# Shaping a nanobody against an Ada metal-binding domain

An arginine on a short helix stands out at this site, a positive charge set between a pair of aspartates and a leucine. It belongs to our target, an Ada DNA repair metal-binding domain-containing protein from Alphaproteobacteria. The binder is a nanobody, numbered sequentially along its chain.

Target sequence: MHLDDDRLYAGLLERDAVLAGAALVCVTSTGIFCRLTCPARKPKRENCRFEPSVEACVAAGFRACKRCHPEGWQAGAQIFSPLAGSGSASASNP

Starting nanobody: QVQLQESGGGSVQAGGSLRLSCVASGSTFIFNVMDWYRQAPGKQRELVAGINIGGYTGYGDFVKGRFTISRDNAKNTVYLQMDSLKPEDTAVYYCAALELRPGGRATDYWGHGTQVTVSS

Co-folded model of the target and the binder:
Amino acid sequence: MHLDDDRLYAGLLERDAVLAGAALVCVTSTGIFCRLTCPARKPKRENCRFEPSVEACVAAGFRACKRCHPEGWQAGAQIFSPLAGSGSASASNP
Amino acid sequence: QVQLQESGGGSVQAGGSLRLSCVASGSTFIFNVMDWYRQAPGKQRELVAGINIGGYTGYGDFVKGRFTISRDNAKNTVYLQMDSLKPEDTAVYYCAALELRPGGRATDYWGHGTQVTVSS
Repeated sequence: MHLDDDRLYAGLLERDAVLAGAALVCVTSTGIFCRLTCPARKPKRENCRFEPSVEACVAAGFRACKRCHPEGWQAGAQIFSPLAGSGSASASNP
Repeated sequence: QVQLQESGGGSVQAGGSLRLSCVASGSTFIFNVMDWYRQAPGKQRELVAGINIGGYTGYGDFVKGRFTISRDNAKNTVYLQMDSLKPEDTAVYYCAALELRPGGRATDYWGHGTQVTVSS
């Protein structure tokens, strides 16, 4: 049983914070890369490639999403929910 | 030759505690995600807890604050502290690790499992 791509794609669909700190998604149909927490419409599984860094996404020819701004993403960094940022959240990290 | 080896399983009475450990050998990589799964007889394998390289954690809804996942990257080890155990927690518990390399497919590794039995 291979859960590697399935776990990553499930994390994309559910905005899983564990996986949001582990990978970025490169969307082959549009040529952009996004945070797993991106508020944009979720791509089909067959159009997703998962990469561990911004550098890897750029090296593969993808450009940064203008909605989620993944340029500053780092693996394991603290992240906030998009919903927390929209209503009353402090933008502070620990 | 990555190998995951679970330990710490056993039998306890309801309300008891167990601490599972999983040691990864044959690798110097710090895995992007390490998870605990469980599978009871006749049921599908389900995610219990996950922890990423930065220490963020997530739990299956059934955990309800009773379990705590942690990791020690220097030892390539992940732990599951299980408190307030119930008979329905009886299952084989599996350690899994996710490796993601630039330009490559994600790779998963699985341990062979450790039995947890909770008697009423």

Every structure and outcome here comes from computer prediction, with nothing measured in the laboratory.

That arginine, target Arg7, forms a salt bridge with binder Asp35 in CDR1. The binder's CDR2 meets target Val18, while CDR3 stretches from the target's N-terminus to its Glu51 and Pro52. Each round mutates the best design so far, which we call the reference.

## Round 1: T57N/D108N

With T57N/D108N, predicted binding improves over the starting design. In CDR2, Thr57 only grazes target Val18, whereas Asn57 hydrogen-bonds to target Ser92. In CDR3, Asp108 lies near target Asp4, like charge against like. Neutral Asn108 packs against that aspartate, though it gives up contacts with target His2 and Leu3. Relief of repulsion is a plausible contributor, and both mutations enter the reference.

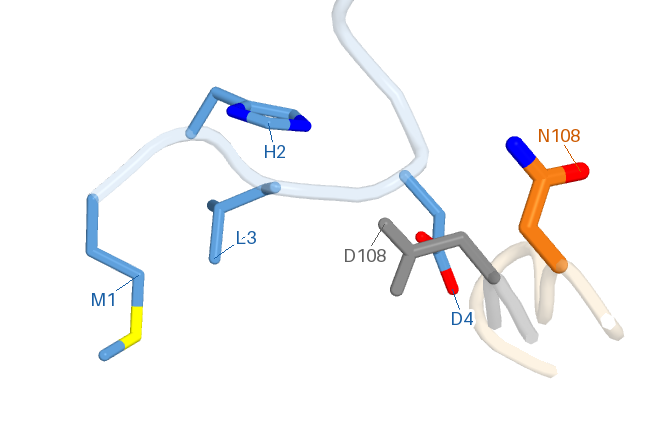
D108N beside target Met1, His2, Leu3 and Asp4, with the old side chain gray, the new one orange and target residues blue. Here and below, any dashes link polar atoms that lie close in one sampled model; the text goes by what most predictions agree on, which may be fewer bonds.

## Round 2: G50S/I53D/G55L/G103H

Predicted binding for G50S/I53D/G55L/G103H is stronger than for the reference. In CDR3, Gly103 holds target Glu51 through its backbone alone. His103 keeps that bond, adds a side-chain hydrogen bond to Glu51 and lies against the target helix at Ala56, Ala59 and Ala60. A flat, polar ring seems well suited to an acid beside small alanines.

In CDR2, Ser50 and Asp53 make only glancing contacts, and Leu55 makes no lasting one. The histidine is the likeliest source of the gain, but it is not tested alone. All four mutations carry forward.

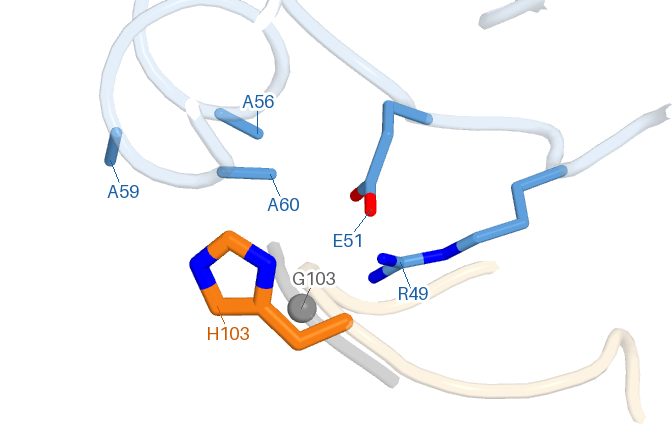
G103H with target Glu51, Ala56, Ala59 and Ala60.

## Round 3: F29Y/Y56T

F29Y/Y56T is predicted to leave binding about where it is. Position 29 in CDR1 stays off the target either way. In CDR2, Tyr56 rests on target Gln78, while the shorter Thr56 rests on target Ala17 and Val18. Elsewhere, binder Arg105 loses its salt bridge to target Asp5. Gains and losses may cancel, and the reference stands.

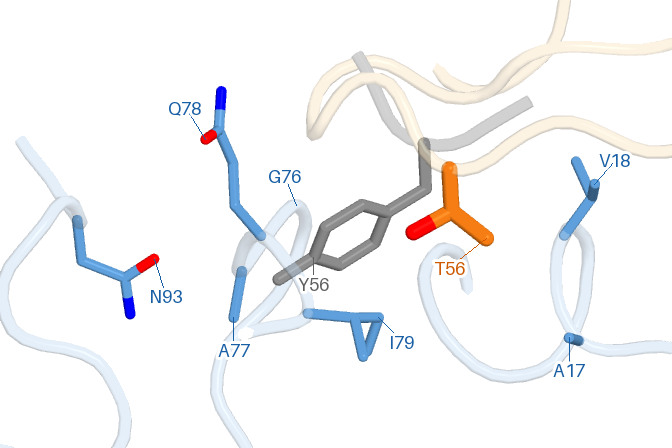
Y56T with target Ala17, Val18 and Gln78.

## Round 4: S50N/N52G/G54D/Y56T

The computed verdict on S50N/N52G/G54D/Y56T is much weaker binding. The model cannot place this CDR2 variant reliably, so we reason from the old contacts. Binder Asn52 packs on target Val18 and hydrogen-bonds to its backbone, which a glycine has no side chain to do. Asn50 and Asp54 may also crowd the loop. We keep the reference.

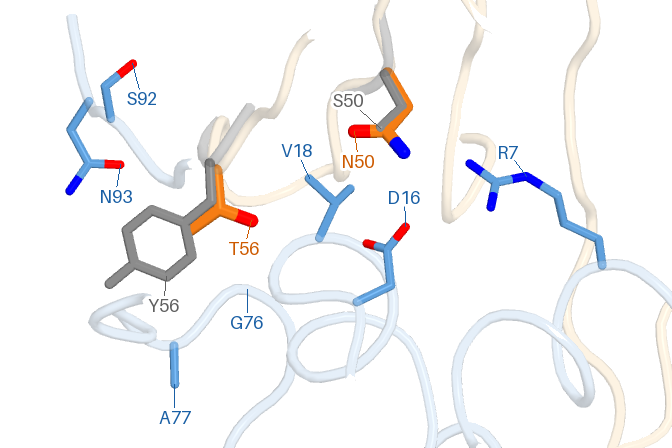
Y56T and S50N laid onto the earlier pose, near target Arg7, Val18 and Ser92.

## Round 5: Y59N/H103M/N108T

With Y59N/H103M/N108T, predicted binding deteriorates. Met103 keeps the backbone bond to target Glu51 but loses the side-chain bond, and among the helix alanines it covers only Ala60. In the reference, Asn108 now hydrogen-bonds to the backbone of target His2 and Asp4; Thr108 merely brushes Asp4. Position 59 in CDR2 makes no stable contact, so the CDR3 losses probably matter most. The variant is dropped.

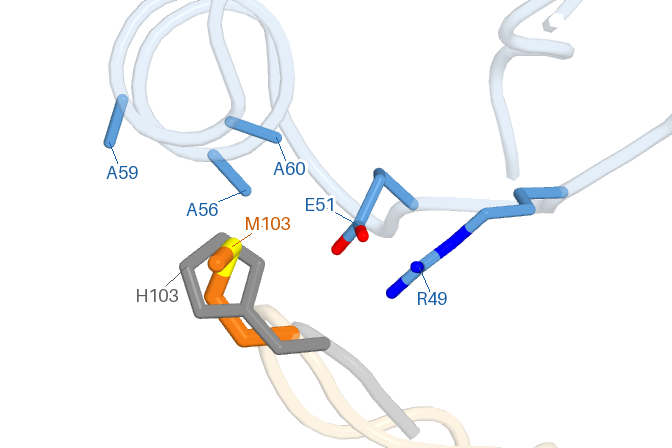
H103M with target Glu51, Ala56, Ala59 and Ala60.

## Round 6: G54D/G58S/Y109D

Modelled binding for G54D/G58S/Y109D falls far below the reference, with no trustworthy pose. In CDR3, Tyr109 normally packs on target Met1, a greasy partner that suits aspartate poorly. The CDR2 glycines only skim target Gly76 and Val18, but may permit backbone shapes the loop needs. Nothing carries forward.

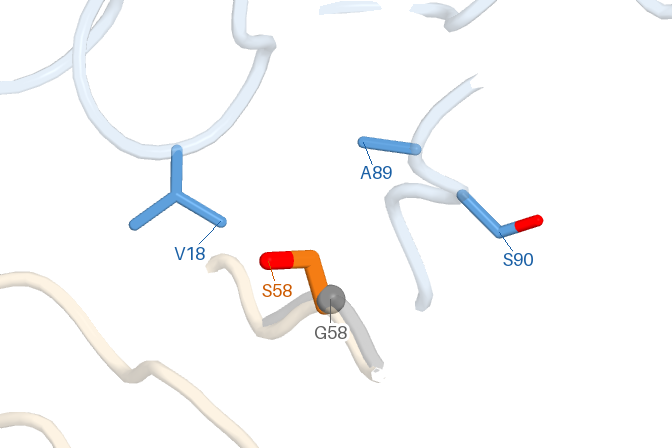
G58S laid onto the earlier pose, near target Val18, Ala89 and Ser90.

## Round 7: L98M/Y109D

L98M/Y109D is predicted to make a far poorer binder, and its position on the target is uncertain. In the reference, CDR3 Leu98 sits against target Arg7 and Leu8. Methionine is also hydrophobic, but longer and more flexible. Since Tyr109 is again replaced, we cannot assign the loss to either mutation, and neither is kept.

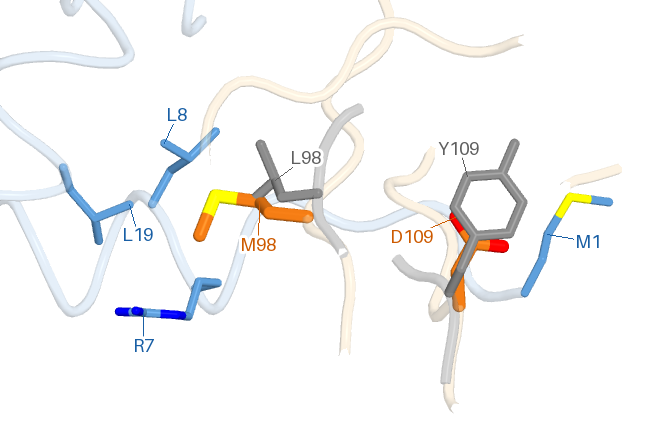
L98M and Y109D laid onto the earlier pose, near target Met1, Arg7, Leu8 and Leu19.

## Round 8: G54Y/N57Q/L100A/R105K

For G54Y/N57Q/L100A/R105K, the computed verdict is a large loss, with no dependable complex. In CDR3, Leu100 spans target Leu8, Phe50, Glu51 and Pro52, a space alanine would probably leave underfilled. Lys105 keeps the charge that pairs with target Asp5 but changes its geometry. In CDR2, Tyr54 and Gln57 add bulk where contact is light. The reference stays.

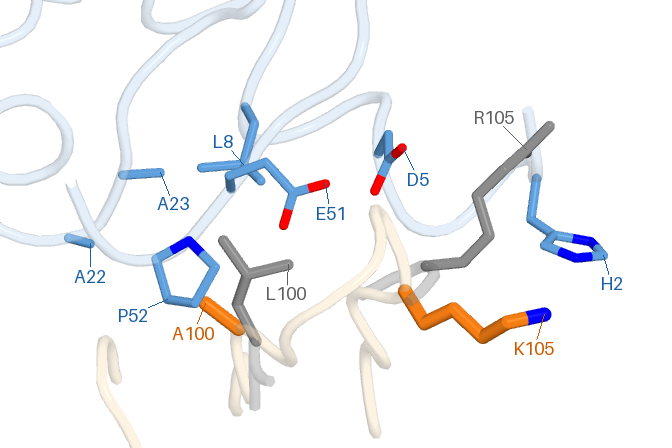
L100A and R105K with target Asp5, Leu8, Glu51 and Pro52.

## Round 9: D35E/R101M/P102I/T107H

With D35E/R101M/P102I/T107H, predicted binding drops steeply and the pose is unresolved. Glu35 lengthens the acid that pairs with target Arg7, perhaps misaligning the salt bridge. In CDR3, Pro102 packs on target Pro52 and Ala56, Thr107 packs on target Met1 and Leu3, and Arg101 hardly engages. Losing the proline could also loosen the loop. We discard the set.

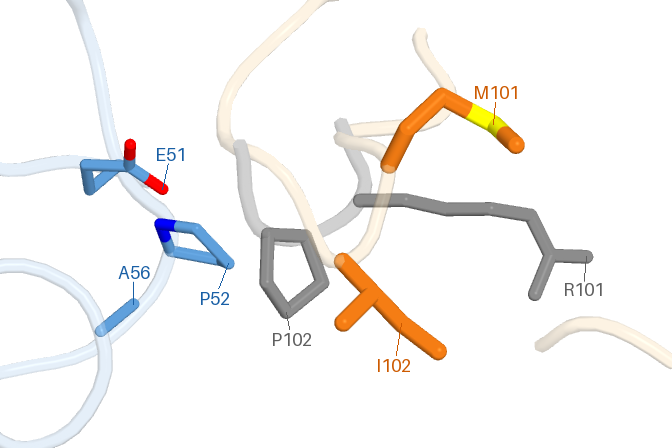
P102I and R101M laid onto the earlier pose, near target Glu51, Pro52 and Ala56.

## Round 10: Y59S/H103E/N108K

Predicted strength for Y59S/H103E/N108K is far lower than for the reference, without a credible pose. Glu103 would face target Glu51, inviting repulsion. Lys108 might seem a good partner for target Asp4, but target Arg7 is also close, and lysine lacks the amide that grips the target backbone. Position 59 has no contact to lose. The reference holds.

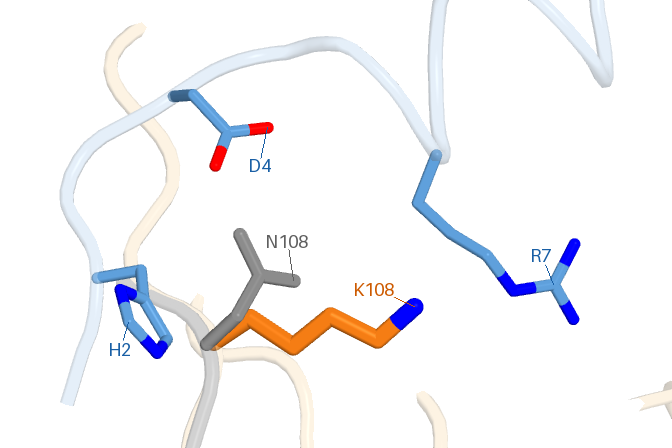
N108K laid onto the earlier pose, near target His2, Asp4 and Arg7.

## Round 11: Y56E/G104Q/Y109N

Y56E/G104Q/Y109N is expected to bind much more weakly, and the nanobody shifts on the target. Glu56 gives up the tyrosine's packing on target Gln78 and only skirts target Ala17 and Val18, nonpolar partners for a charge. Asn109 lets go of target Met1. In CDR3, Gln104 touches target Phe50 as lightly as glycine does. Lost packing plausibly explains the decline, and nothing is kept.

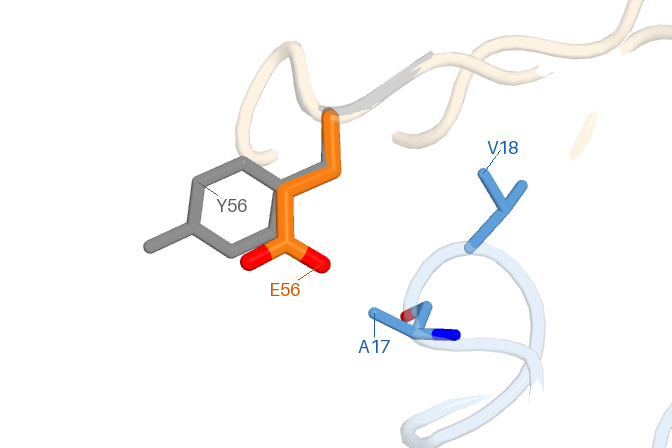
Y56E near target Ala17 and Val18, with the old binder laid onto the new pose.

## Round 12: A106G/N108H

The modelled verdict on A106G/N108H is much weaker binding. In CDR3, Gly106 preserves the alanine's backbone bonds to target Asp4 and Asp5. His108 bonds to Asp4 and packs on target Arg7, but releases target His2, while binder Tyr109 leaves target Met1. The hold on the N-terminus appears to loosen, and glycine may add flexibility. We retain the reference.

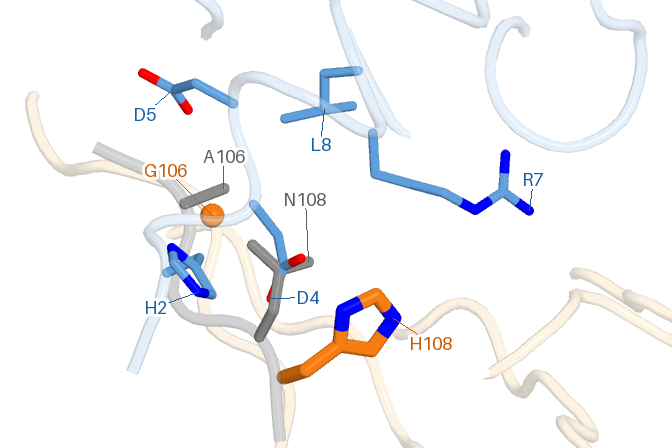
N108H and A106G with target His2, Asp4, Asp5 and Arg7.

## Round 13: N32D/N57H/P102R/T107E

With N32D/N57H/P102R/T107E, predicted binding deteriorates sharply, and no reliable placement emerges. Arg102 and Glu107 would bring charges to nonpolar contacts, the former at target Pro52 and Ala56, the latter at target Met1 and Leu3. Asn32 in CDR1 and Asn57 touch the reference's target only lightly, so their contacts explain little. The variant is set aside.

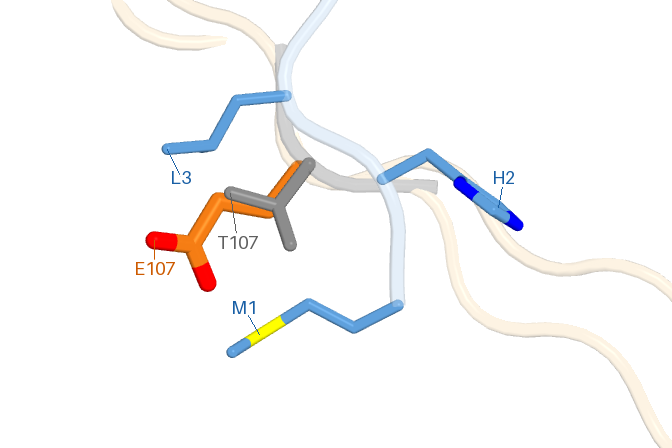
T107E laid onto the earlier pose, near target Met1, His2 and Leu3.

## Round 14: N57F/N108D

Computed binding for N57F/N108D is far weaker than for the reference. Phe57 gains a backbone hydrogen bond with target Ala91. Asp108, however, restores the like-charge clash with target Asp4 and trades the bonds to the His2 and Asp4 backbone for one to target Leu3. This fits the repulsion idea from round 1, although position 57 again changes alongside. Neither mutation is adopted.

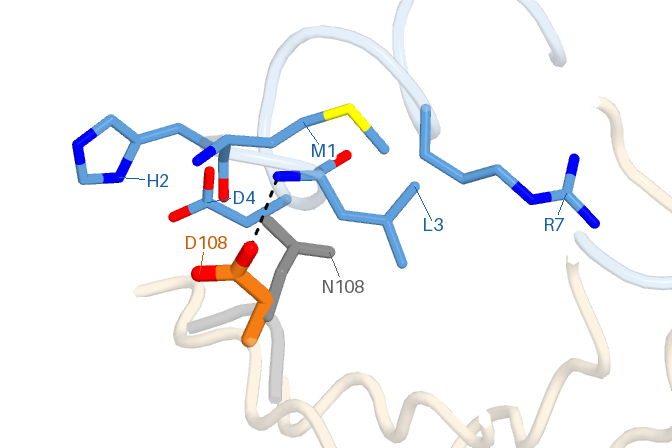
N108D with target His2, Leu3, Asp4 and Arg7.

## Round 15: G58S/A106H

G58S/A106H is predicted to leave a much poorer binder. Ser58, like the glycine, just grazes target Val18. His106 packs on target Asp4, Asp5 and Leu8 and hydrogen-bonds to Asp5, but the alanine's backbone bonds disappear. Binder Leu100 also slips from target Phe50 toward Ala22 and Ala23. The ring may be prying the two backbones apart. The reference is unchanged.

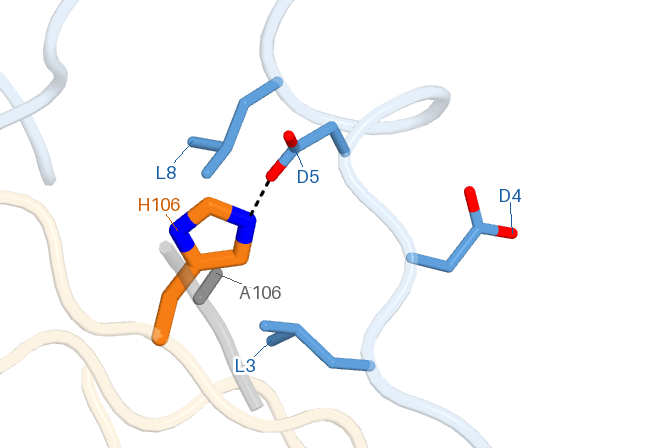
A106H with target Leu3, Asp4, Asp5 and Leu8.

## Round 16: G58L/L98R/G104T/Y109K

For G58L/L98R/G104T/Y109K, the prediction is a large loss with no convincing pose. Arg98 would put a positive charge against target Arg7 and Leu8, and Lys109 removes the ring that covers target Met1. Leu58 and Thr104 replace glycines lying near target Val18 and Phe50, respectively. Any of these could contribute, and none carries forward.

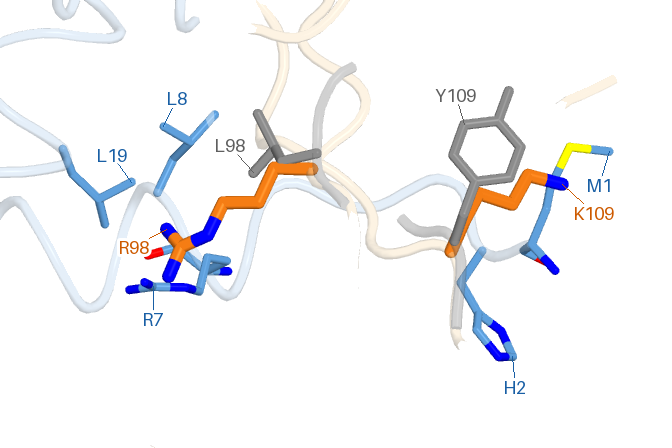
L98R and Y109K laid onto the earlier pose, near target Met1, Arg7 and Leu8.

## Round 17: Y56T/E99Q/L100I

With Y56T/E99Q/L100I, predicted binding improves. Thr56 leaves target Gln78 for Ala17, Val18 and Ala91. Ile100 keeps target Leu8 and Pro52, exchanging Phe50 and Glu51 for Ala22, so its branched shape may fit this hollow better. Gln99 in CDR3 removes a negative charge but, like the glutamate, makes no persistent contact. Because Y56T brings no net gain in round 3, the CDR3 pair may matter more. This variant becomes the reference.

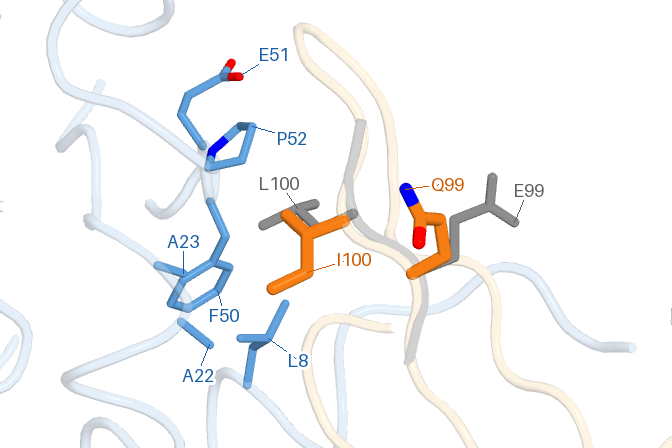
L100I and E99Q with target Leu8, Ala22, Phe50, Glu51 and Pro52.

## Round 18: N57A/H103G/N108E

Predicted strength for N57A/H103G/N108E is lower than for the new reference. Ala57 cannot keep the hydrogen bond to target Ser92. Gly103 retains only the backbone bond to target Glu51, and Glu108 loses the bonds to target His2 and Asp4 while placing an acid near Asp4. The lost polar contacts probably account for the drop, and the reference stays.

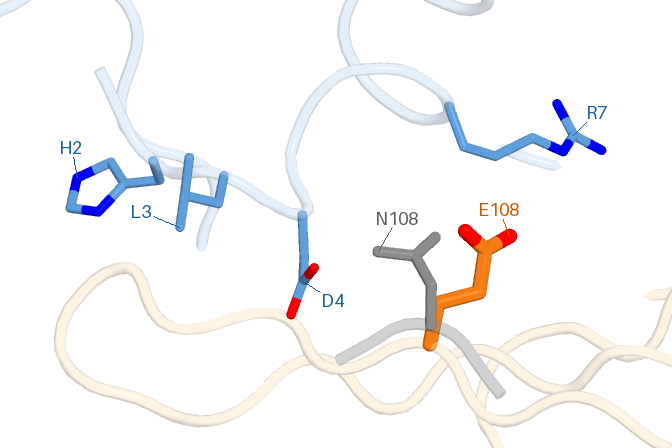
N108E with target His2, Leu3, Asp4 and Arg7.

## The resulting design

The best design is that of round 17, carrying G50S/I53D/G55L/Y56T/T57N/E99Q/L100I/G103H/D108N. It is predicted to bind far better than the start, with a confidently modelled interface.

Final nanobody: QVQLQESGGGSVQAGGSLRLSCVASGSTFIFNVMDWYRQAPGKQRELVASINDGLTNGYGDFVKGRFTISRDNAKNTVYLQMDSLKPEDTAVYYCAALQIRPHGRATNYWGHGTQVTVSS

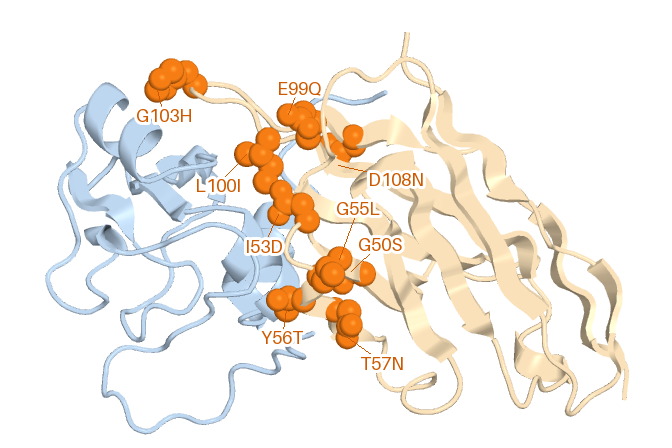
The final complex, with the target pale blue, the binder pale orange and side chains that differ from the start as orange spheres.

## What this target wants

The predictions favor a CDR3 that lies along the target's N-terminus: alanine at binder position 106 and asparagine at 108 for backbone hydrogen bonds, with Thr107 and Tyr109 covering target Met1. They favor branched hydrophobic side chains at binder 98 and 100 against target Leu8, proline at 102 against target Pro52, and histidine at 103 between target Glu51 and the alanine-rich helix.

Outside CDR3, the favored design pairs binder Asp35 with target Arg7, surrounds target Val18 with binder Val33, Ser50, Asn52 and Thr56, and reaches target Ser92 with Asn57.

The predictions discourage acids at binder 103 and 108, bulk at 106, charges on the nonpolar contacts, and replacement of Tyr109 or the glycines at 54, 58 and 104. Every round changes several residues together, so these preferences remain inferences from combinations.